Researcher: This site on precorrin-2 dehydrogenase presents a strand edge with backbone groups to satisfy, flanked by helices that mix greasy side chains with lysines and arginines. A binder has to suit both the polar and the oily chemistry.

The target sequence is: MLIVDLHLKGNLVIVIGSGNEGMKKVNSLLTQDCKILVISNKSNSQIERYVKQGKIQFKKTKLNDASFLLKYKPYLVMATTSDRTLNRKIVEKARRMKSYAYASDDPEVSDFAHPSVINIADTVQVAVSTGGSSPAMARKIRLKVESFLKKNISSEDIYQIKLQKFARFEAKQVLSTQLDRKKFLYSVMNDKHVKELLKEEKYKMTQTRVKKMLKEWS

The starting 65-residue minibinder is: EIDVEILIRFEDGSAILLYSKGETLKVEAYNVIVMSDKNIEDWAELVRDLAGLKSINISRYDVDN

Backbone model:
């Protein structure tokens, strides 16, 4: 086991499920000074009290898969539903997405050393792991990946990703369907004026351009 | 052949997940706009070669985030 320290302070922990096992985990986590999000299709009086007190966040939804992991980026996920198949899907996806993962029907927490994250301008983060392969080969893959990223992600790409974050936020306010938002985001990506402004490093003006494009969007 | 799992997160909330499954490199692109299909393919080919895998399977997903 290579985990030197499982440190929850200041990190996001997601508990999936609000039954007896889920509430046991929530109550344990309240002592750990971490951020707690409970996701379940059902609330209860204890959850309502904790939300009112500001101790946890709650999202009422029925999960059918692990796609929520893309949105929240948790440090630890605890799958505590009665659906053992769903719990397994969550744990498997979380581990591949470099979150610690736990399932109530198998309470063993995965051994997870914090791998070095390749970070490019705080805009692109890459985590690499190799299961059961030699440490030397894992390091070789990581170095090759880092070299490729640094060669192939331009300053324009970095600012385009930043602009896409802004554009996604703006489009959500006005465009109701995911398909329409996707079409708009591609139009921003392909816009000649945006590309010219990005090459001139005029990011604030690209935000203004995006707002104009959104007003004219039909 | 080696088992590989690579997660790329972009600041705009999009992501690319690459992992080995048998002799295939699976590539799952979530909400990706900025990285072109050509760039994703070039990425996948680098990883496939380094991991000693034989094929690549790329899937794109649009999920609400």
């Amino acid at each position: 086991m290579l985990i030197v320290d499982l440190h929850l302070k200041g990190n996001l922990v997601i508990v999936i499920g609000s039954g007896n096992e889920g509430m046991k985990k929530v109550n344990s986590l309240l002592t750990q000074d971490c951020k707690i999000l409970v996701i379940s299709n059902k609330s209860n009086s204890q959850i309502e009290r904790y939300v009112k007190q500001g101790k946890i966040q709650f999202k009422k939804t029925k999960l059918n898969d692990a796609s929520f992991l893309l949105k929240y980026k948790p440090y630890l996920v605890m799958a505590t539903t009665s659906d053992r198949t769903l719990n397994r899907k969550i744990v498997e996806k979380a581990r591949r997405m470099k979150s610690y993962a736990y399932a109530s029907d198998d309470p063993e927490v995965s051994d997870f050393a914090h791998p070095s994250v390749i970070n490019i301008a705080d805009t692109v983060q890459v985590a690499v792991s190799t299961g059961g392969s030699s440490p030397a080969m894992a390091r070789k893959i990581r170095l090759k990946v880092e070299s490729f990223l640094k060669k192939n992600i331009s300053s324009e790409d970095i600012y385009q990703i930043k602009l896409q974050k802004f554009a996604r936020f703006e489009a959500k306010q006005v465009l109701s369907t995911q398909l329409d938002r996707k079409k708009f985001l591609y139009s921003v990506m392909n816009d000649k004026h945006v590309k010219e402004l990005l090459k001139e490093e005029k990011y604030k003006m690209t935000q203004t351009r995006v707002k104009k494009m959104l007003k004219e969007w039909s | 052949e080696i088992d590989v799992e690579i997660l790329i997160r972009f600041e705009d909330g999009s992501a690319i997940l690459l992992y080995s499954k048998g002799e295939t490199l699976k590539v799952e692109a979530y909400n990706v706009i900025v990285m072109s299909d050509k760039n994703i393919e070039d990425w996948a080919e680098l990883v496939r070669d380094l991991a000693g895998l034989k094929s690549i399977n790329i899937s794109r997903y649009d999920v609400d985030n």

Modeller: The binder lays its first strand along target residues Thr123 to Gly131, with its helix and loops against the neighbouring helices. All structures here are predicted, and each binding outcome is computed from them rather than measured. Every trial is compared with the parent sequence, the best design so far.

Researcher: Does Arg9Trp lose or gain affinity?

Modeller: It gains predicted affinity and becomes the parent sequence. Like arginine, tryptophan in the first strand rests against target Lys73 and pairs with the backbone of Gln125. It also packs against Gln125, so the broad ring probably helps by covering more surface.

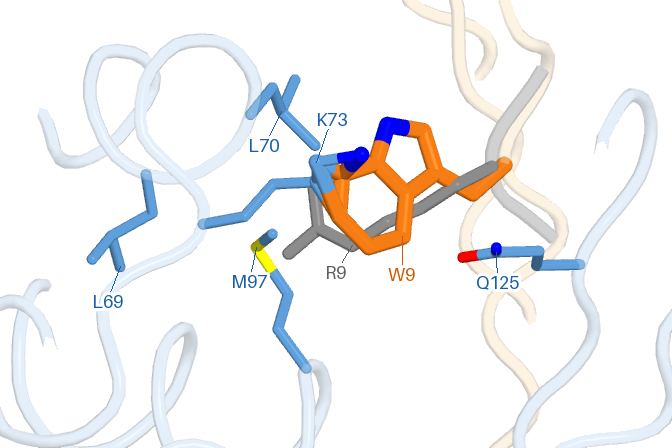
Arg9Trp near target Lys73 and Gln125, with the old side chain gray, the new one orange and target residues blue. In every panel, a dashed line is a polar contact in that particular model; the discussion ignores those that don't recur across predictions.

Researcher: Does Ile8Ala outperform the parent sequence?

Modeller: No, it is predicted to do far worse, so Ile8 stays. This first-strand isoleucine contacts target Val126, and trimming it may remove support that this parent sequence needs. The variant has no reliable modelled placement, however, so that explanation is tentative.

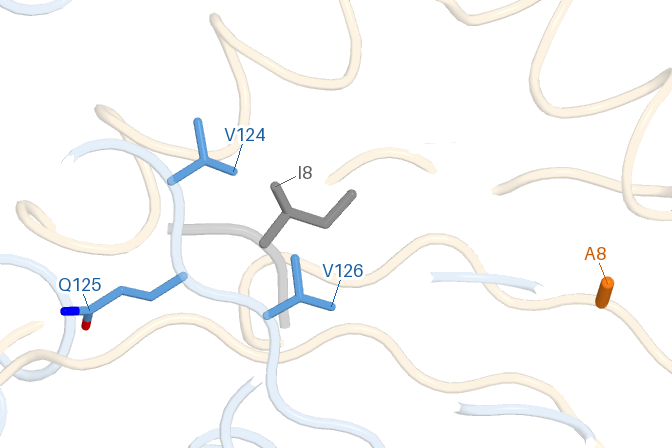
Ile8Ala laid onto the earlier design's pose, beside target Val124, Gln125 and Val126.

Researcher: Would one anticipate weaker binding from Ile33Val?

Modeller: No, comparable binding is expected, and Ile33 remains. In this loop, valine keeps target Leu185, Tyr186 and Met189 but misses Gln164. Binder Asn65 also loses its hydrogen bond to target Lys172. The retained hydrophobic packing appears sufficient.

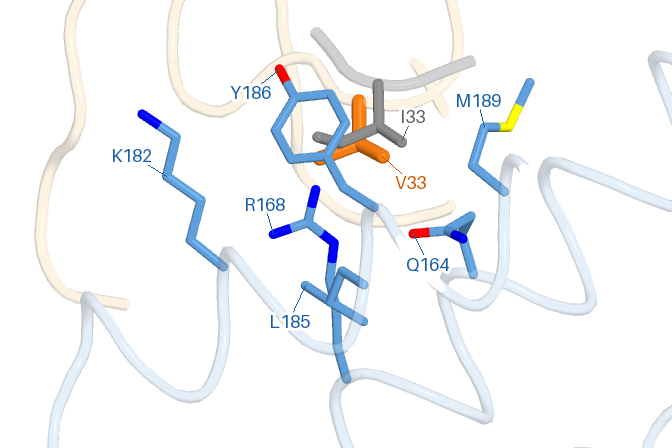
Ile33Val among target Gln164, Leu185, Tyr186 and Met189.

Researcher: What outcome would you anticipate from Asn39Phe?

Modeller: A predicted improvement, which is carried forward. Asparagine in the binder's helix has no lasting target contact, whereas phenylalanine reaches target Phe148, Leu149, Asn152 and Ile153. Covering this largely nonpolar patch with a ring plausibly explains the gain. Elsewhere, binder Asn65 gains a hydrogen bond to target Arg168, while binder Ile2, Trp9 and Asp12 stop packing against Thr130, Gln125 and Arg168, respectively.

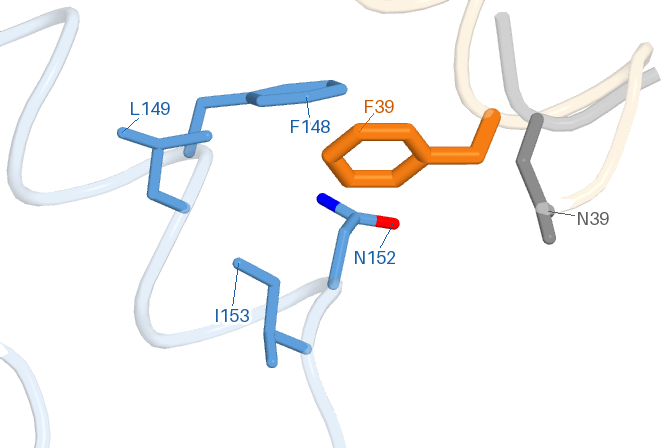
Asn39Phe beside target Phe148, Leu149, Asn152 and Ile153.

Researcher: Explain what Asp3Tyr does to binding.

Modeller: It leaves predicted binding unchanged and is not kept. Either residue in the first strand touches target Gly131 and shares a backbone hydrogen bond with it. The ring finds no new partner.

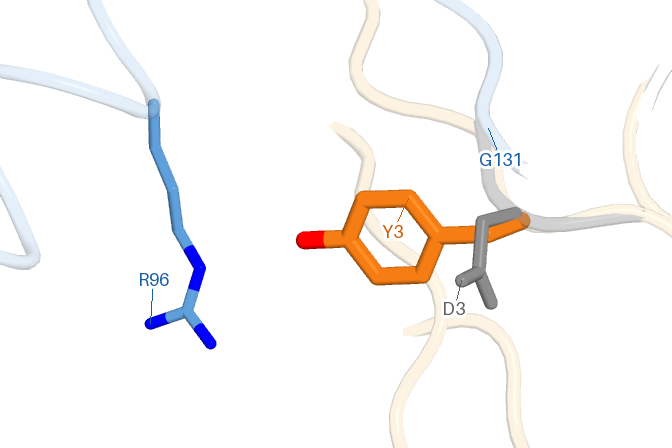
Asp3Tyr with target Arg96 and Gly131.

Researcher: Does Leu7Ala lose or gain affinity?

Modeller: Neither, by prediction, so Leu7 stays. Alanine gives up packing against target Met97 and Lys98, and binder Leu17 loses contact with target Arg96. The backbone bond to target Ala127 survives, suggesting that strand pairing matters more here than side-chain bulk.

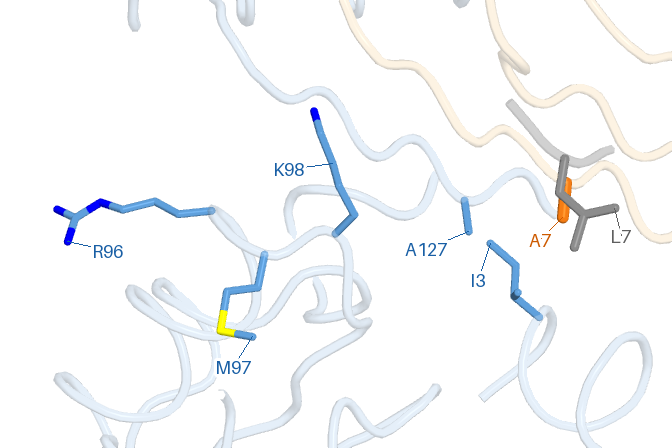
Leu7Ala near target Met97, Lys98 and Ala127.

Researcher: Does Glu11Leu outperform the parent sequence?

Modeller: No, they are predicted to perform alike, and Glu11 remains. This loop glutamate forms salt bridges with target Lys162 and Lys165 and a side-chain hydrogen bond to Thr123. Leucine loses these but lies against the same residues and keeps the backbone bond to Thr123. Packing along the lysines' carbon chains may offset the lost charge pairing.

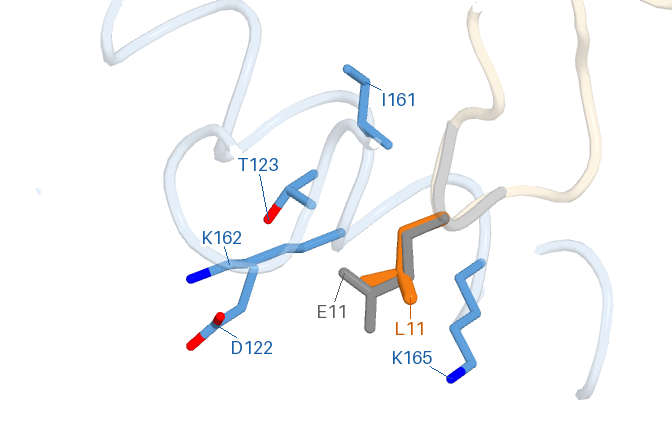
Glu11Leu beside target Thr123, Lys162 and Lys165.

Researcher: Would one expect Gly13Trp to bind less well?

Modeller: No, similar binding is expected, and the parent sequence stands. Glycine in the second strand only grazes target Leu70 and Lys73, and tryptophan settles against nothing on the target, so its bulk seems unused. Binder Leu17 also loses contact with target Arg96.

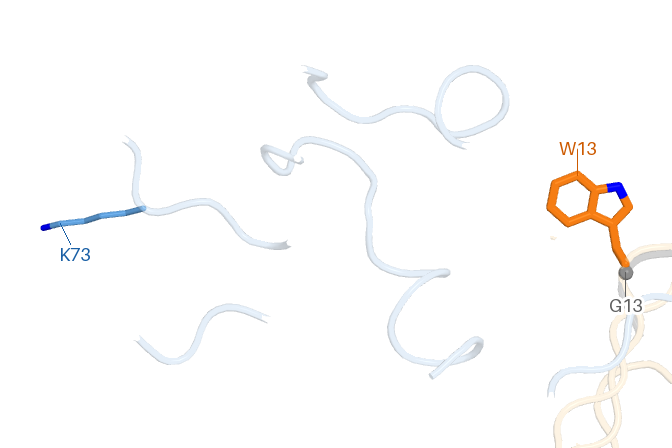
Gly13Trp near target Lys73.

Researcher: What would you anticipate from Tyr19Ser?

Modeller: Essentially no predicted change, so Tyr19 stays. Serine in the second strand drops tyrosine's contact with target Arg96. Binder Glu28 and Tyr30 lose their polar links to target Lys93, and Tyr30 leaves Leu70, while binder Asp62 gains a hydrogen bond to target Gln178. The lost contacts may contribute little overall.

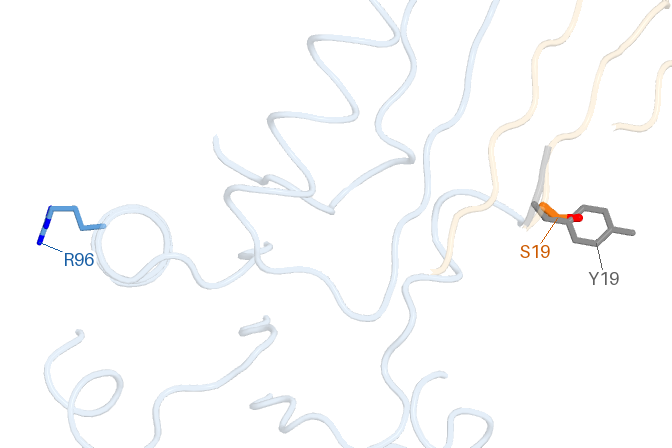
Tyr19Ser beside target Arg96.

Researcher: Explain what Ile8Ala does in the current parent sequence.

Modeller: It enhances predicted binding and is carried forward. Alanine only brushes target Gln125 and Val126, but binder Trp43 now packs against Val126, isoleucine's former partner, and binder Leu50 gains target Ile141. The smaller side chain may let the helix settle closer.

The same substitution fares far worse in the earlier parent sequence, which differs only in having Asn39. One inference is that Phe39 anchors the helix well enough for it to use the vacated space, whereas without that anchor the binder simply loses support.

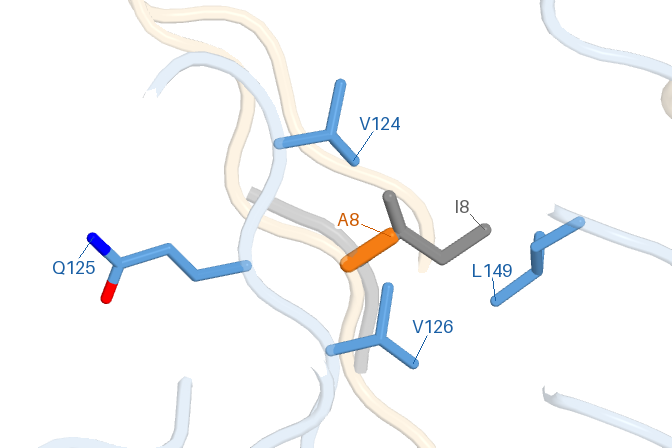
Ile8Ala with target Val124, Gln125, Val126 and Leu149.

Researcher: Does Asp12Asn lose or gain affinity?

Modeller: Neither gain nor loss is predicted, and Asp12 remains. Both loop residues contact target Ile161 and Gln164. The neutral amide adds packing against Lys165, but the backbone hydrogen bond to Arg168 disappears, as does binder Val34's contact with Gln164. These changes may roughly cancel.

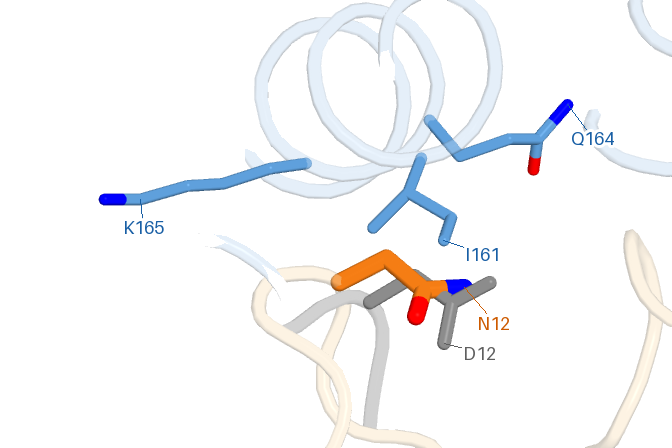
Asp12Asn beside target Ile161, Gln164 and Lys165.

Researcher: Does Asp3His outperform the parent sequence?

Modeller: No, their modelled binding is alike, so Asp3 stays. Histidine keeps the same packing and backbone bond with target Gly131. Together with the tyrosine trial, this suggests that the position works mainly through its backbone.

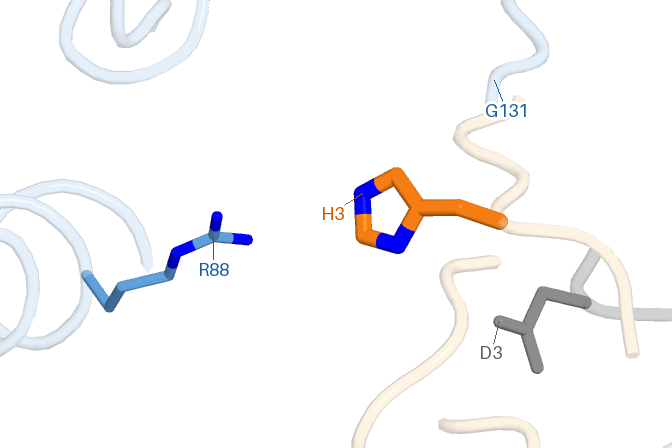
Asp3His with target Arg88 and Gly131.

Researcher: Would one anticipate weaker binding from Leu17Thr?

Modeller: No, comparable binding is predicted, and Leu17 is retained. The shorter, more polar threonine in the second strand no longer reaches target Arg96. Leaning on a flexible arginine probably contributes little.

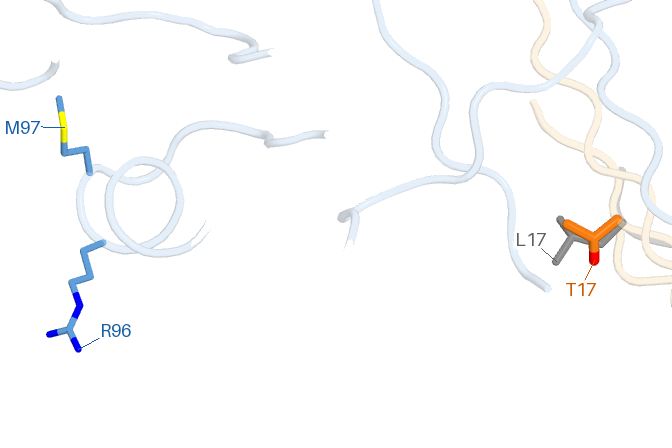
Leu17Thr near target Arg96 and Met97.

Researcher: What outcome would you anticipate from Leu7Ala, now that its neighbour is Ala8?

Modeller: Again essentially no predicted change, and Leu7 stays. Contacts with target Arg96, Met97 and Lys98 go, while the backbone bond to Ala127 holds. The leucine side chain looks dispensable in both backgrounds.

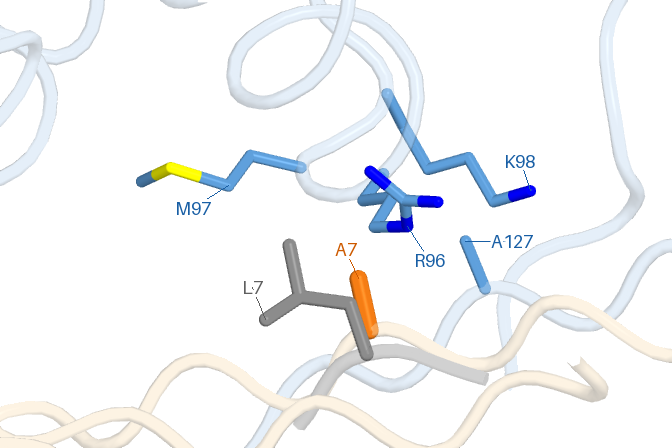
Leu7Ala beside target Arg96, Met97, Lys98 and Ala127.

Researcher: Explain what Asp42Tyr does to binding.

Modeller: It leaves computed binding about the same and is not adopted. Aspartate in the binder's helix already touches target Phe148, and tyrosine does no more. Unlike Phe39, this ring reaches no additional target residues, which may explain the difference.

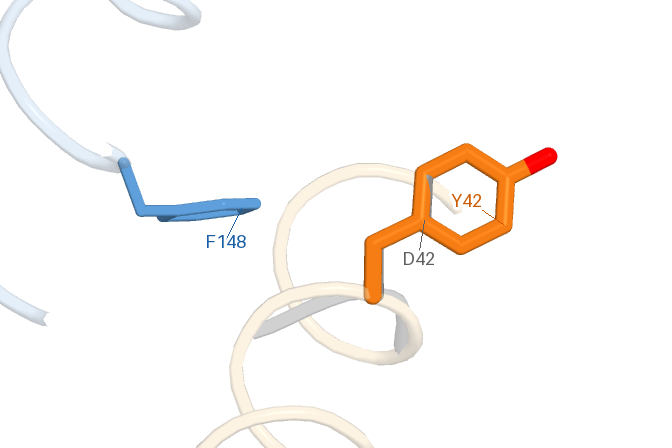
Asp42Tyr beside target Phe148.

Researcher: Does Glu5Arg lose or gain affinity?

Modeller: Neither is predicted, so Glu5 remains. Reversing this first-strand charge removes a salt bridge with target Arg95 and a hydrogen bond to Lys98, but preserves backbone pairing with Ser129. Exposed charge pairs compete with water, which may be why the loss costs so little.

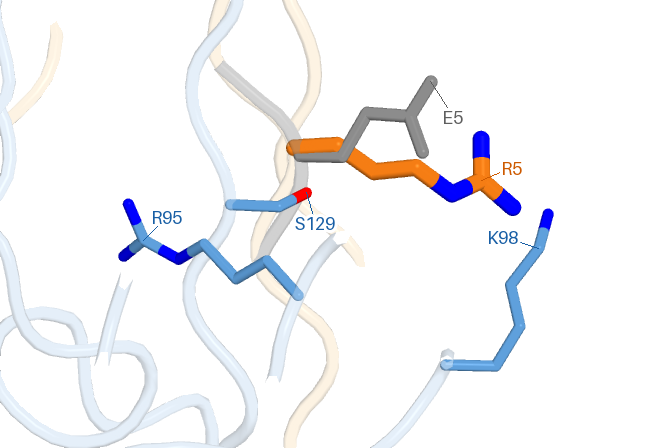
Glu5Arg near target Arg95, Lys98 and Ser129.

Researcher: Which design ranks best overall?

Modeller: The Ile8Ala/Arg9Trp/Asn39Phe variant, which has a confidently modelled interface and is predicted to bind far better than the start.

Its sequence is: EIDVEILAWFEDGSAILLYSKGETLKVEAYNVIVMSDKFIEDWAELVRDLAGLKSINISRYDVDN

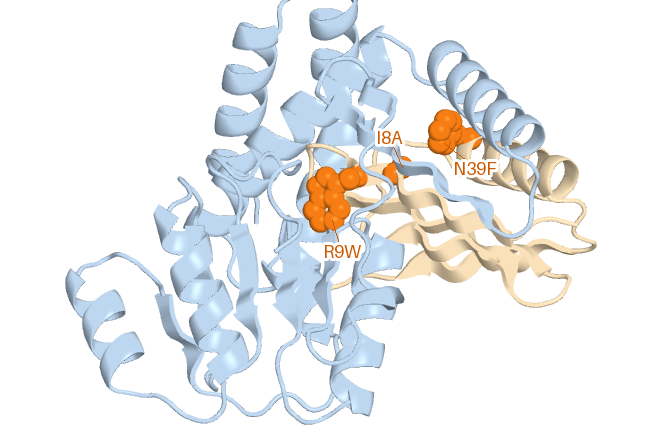
The final complex, with the target pale blue, the binder pale orange and the Ile8Ala/Arg9Trp/Asn39Phe side chains as orange spheres.

Researcher: What does this target want from a binder?

Modeller: The predictions favor backbone pairing from binder positions 3, 5, 7, 9 and 11 to target Gly131, Ser129, Ala127, Gln125 and Thr123, backed by hydrophobic packing. Tryptophan is preferred to arginine at position 9. On the binder's helix, they favor an aromatic ring at 39 against the target's Phe148, Leu149 and Ile153 patch. With that ring present, they favor a small residue at 8, which appears to let Trp43 reach target Val126.

Binder Ile2, Ile6, Phe10, Val34, Leu46 and Leu50 supply further nonpolar contacts, though no trial tests them, and either isoleucine or valine serves at 33. Positions 3, 5, 7, 11, 12, 13, 17, 19 and 42 tolerate the substitutions tried, at least singly. The predictions give no reward for bulk that reaches no new surface, and they argue against shrinking position 8 without Phe39 in place.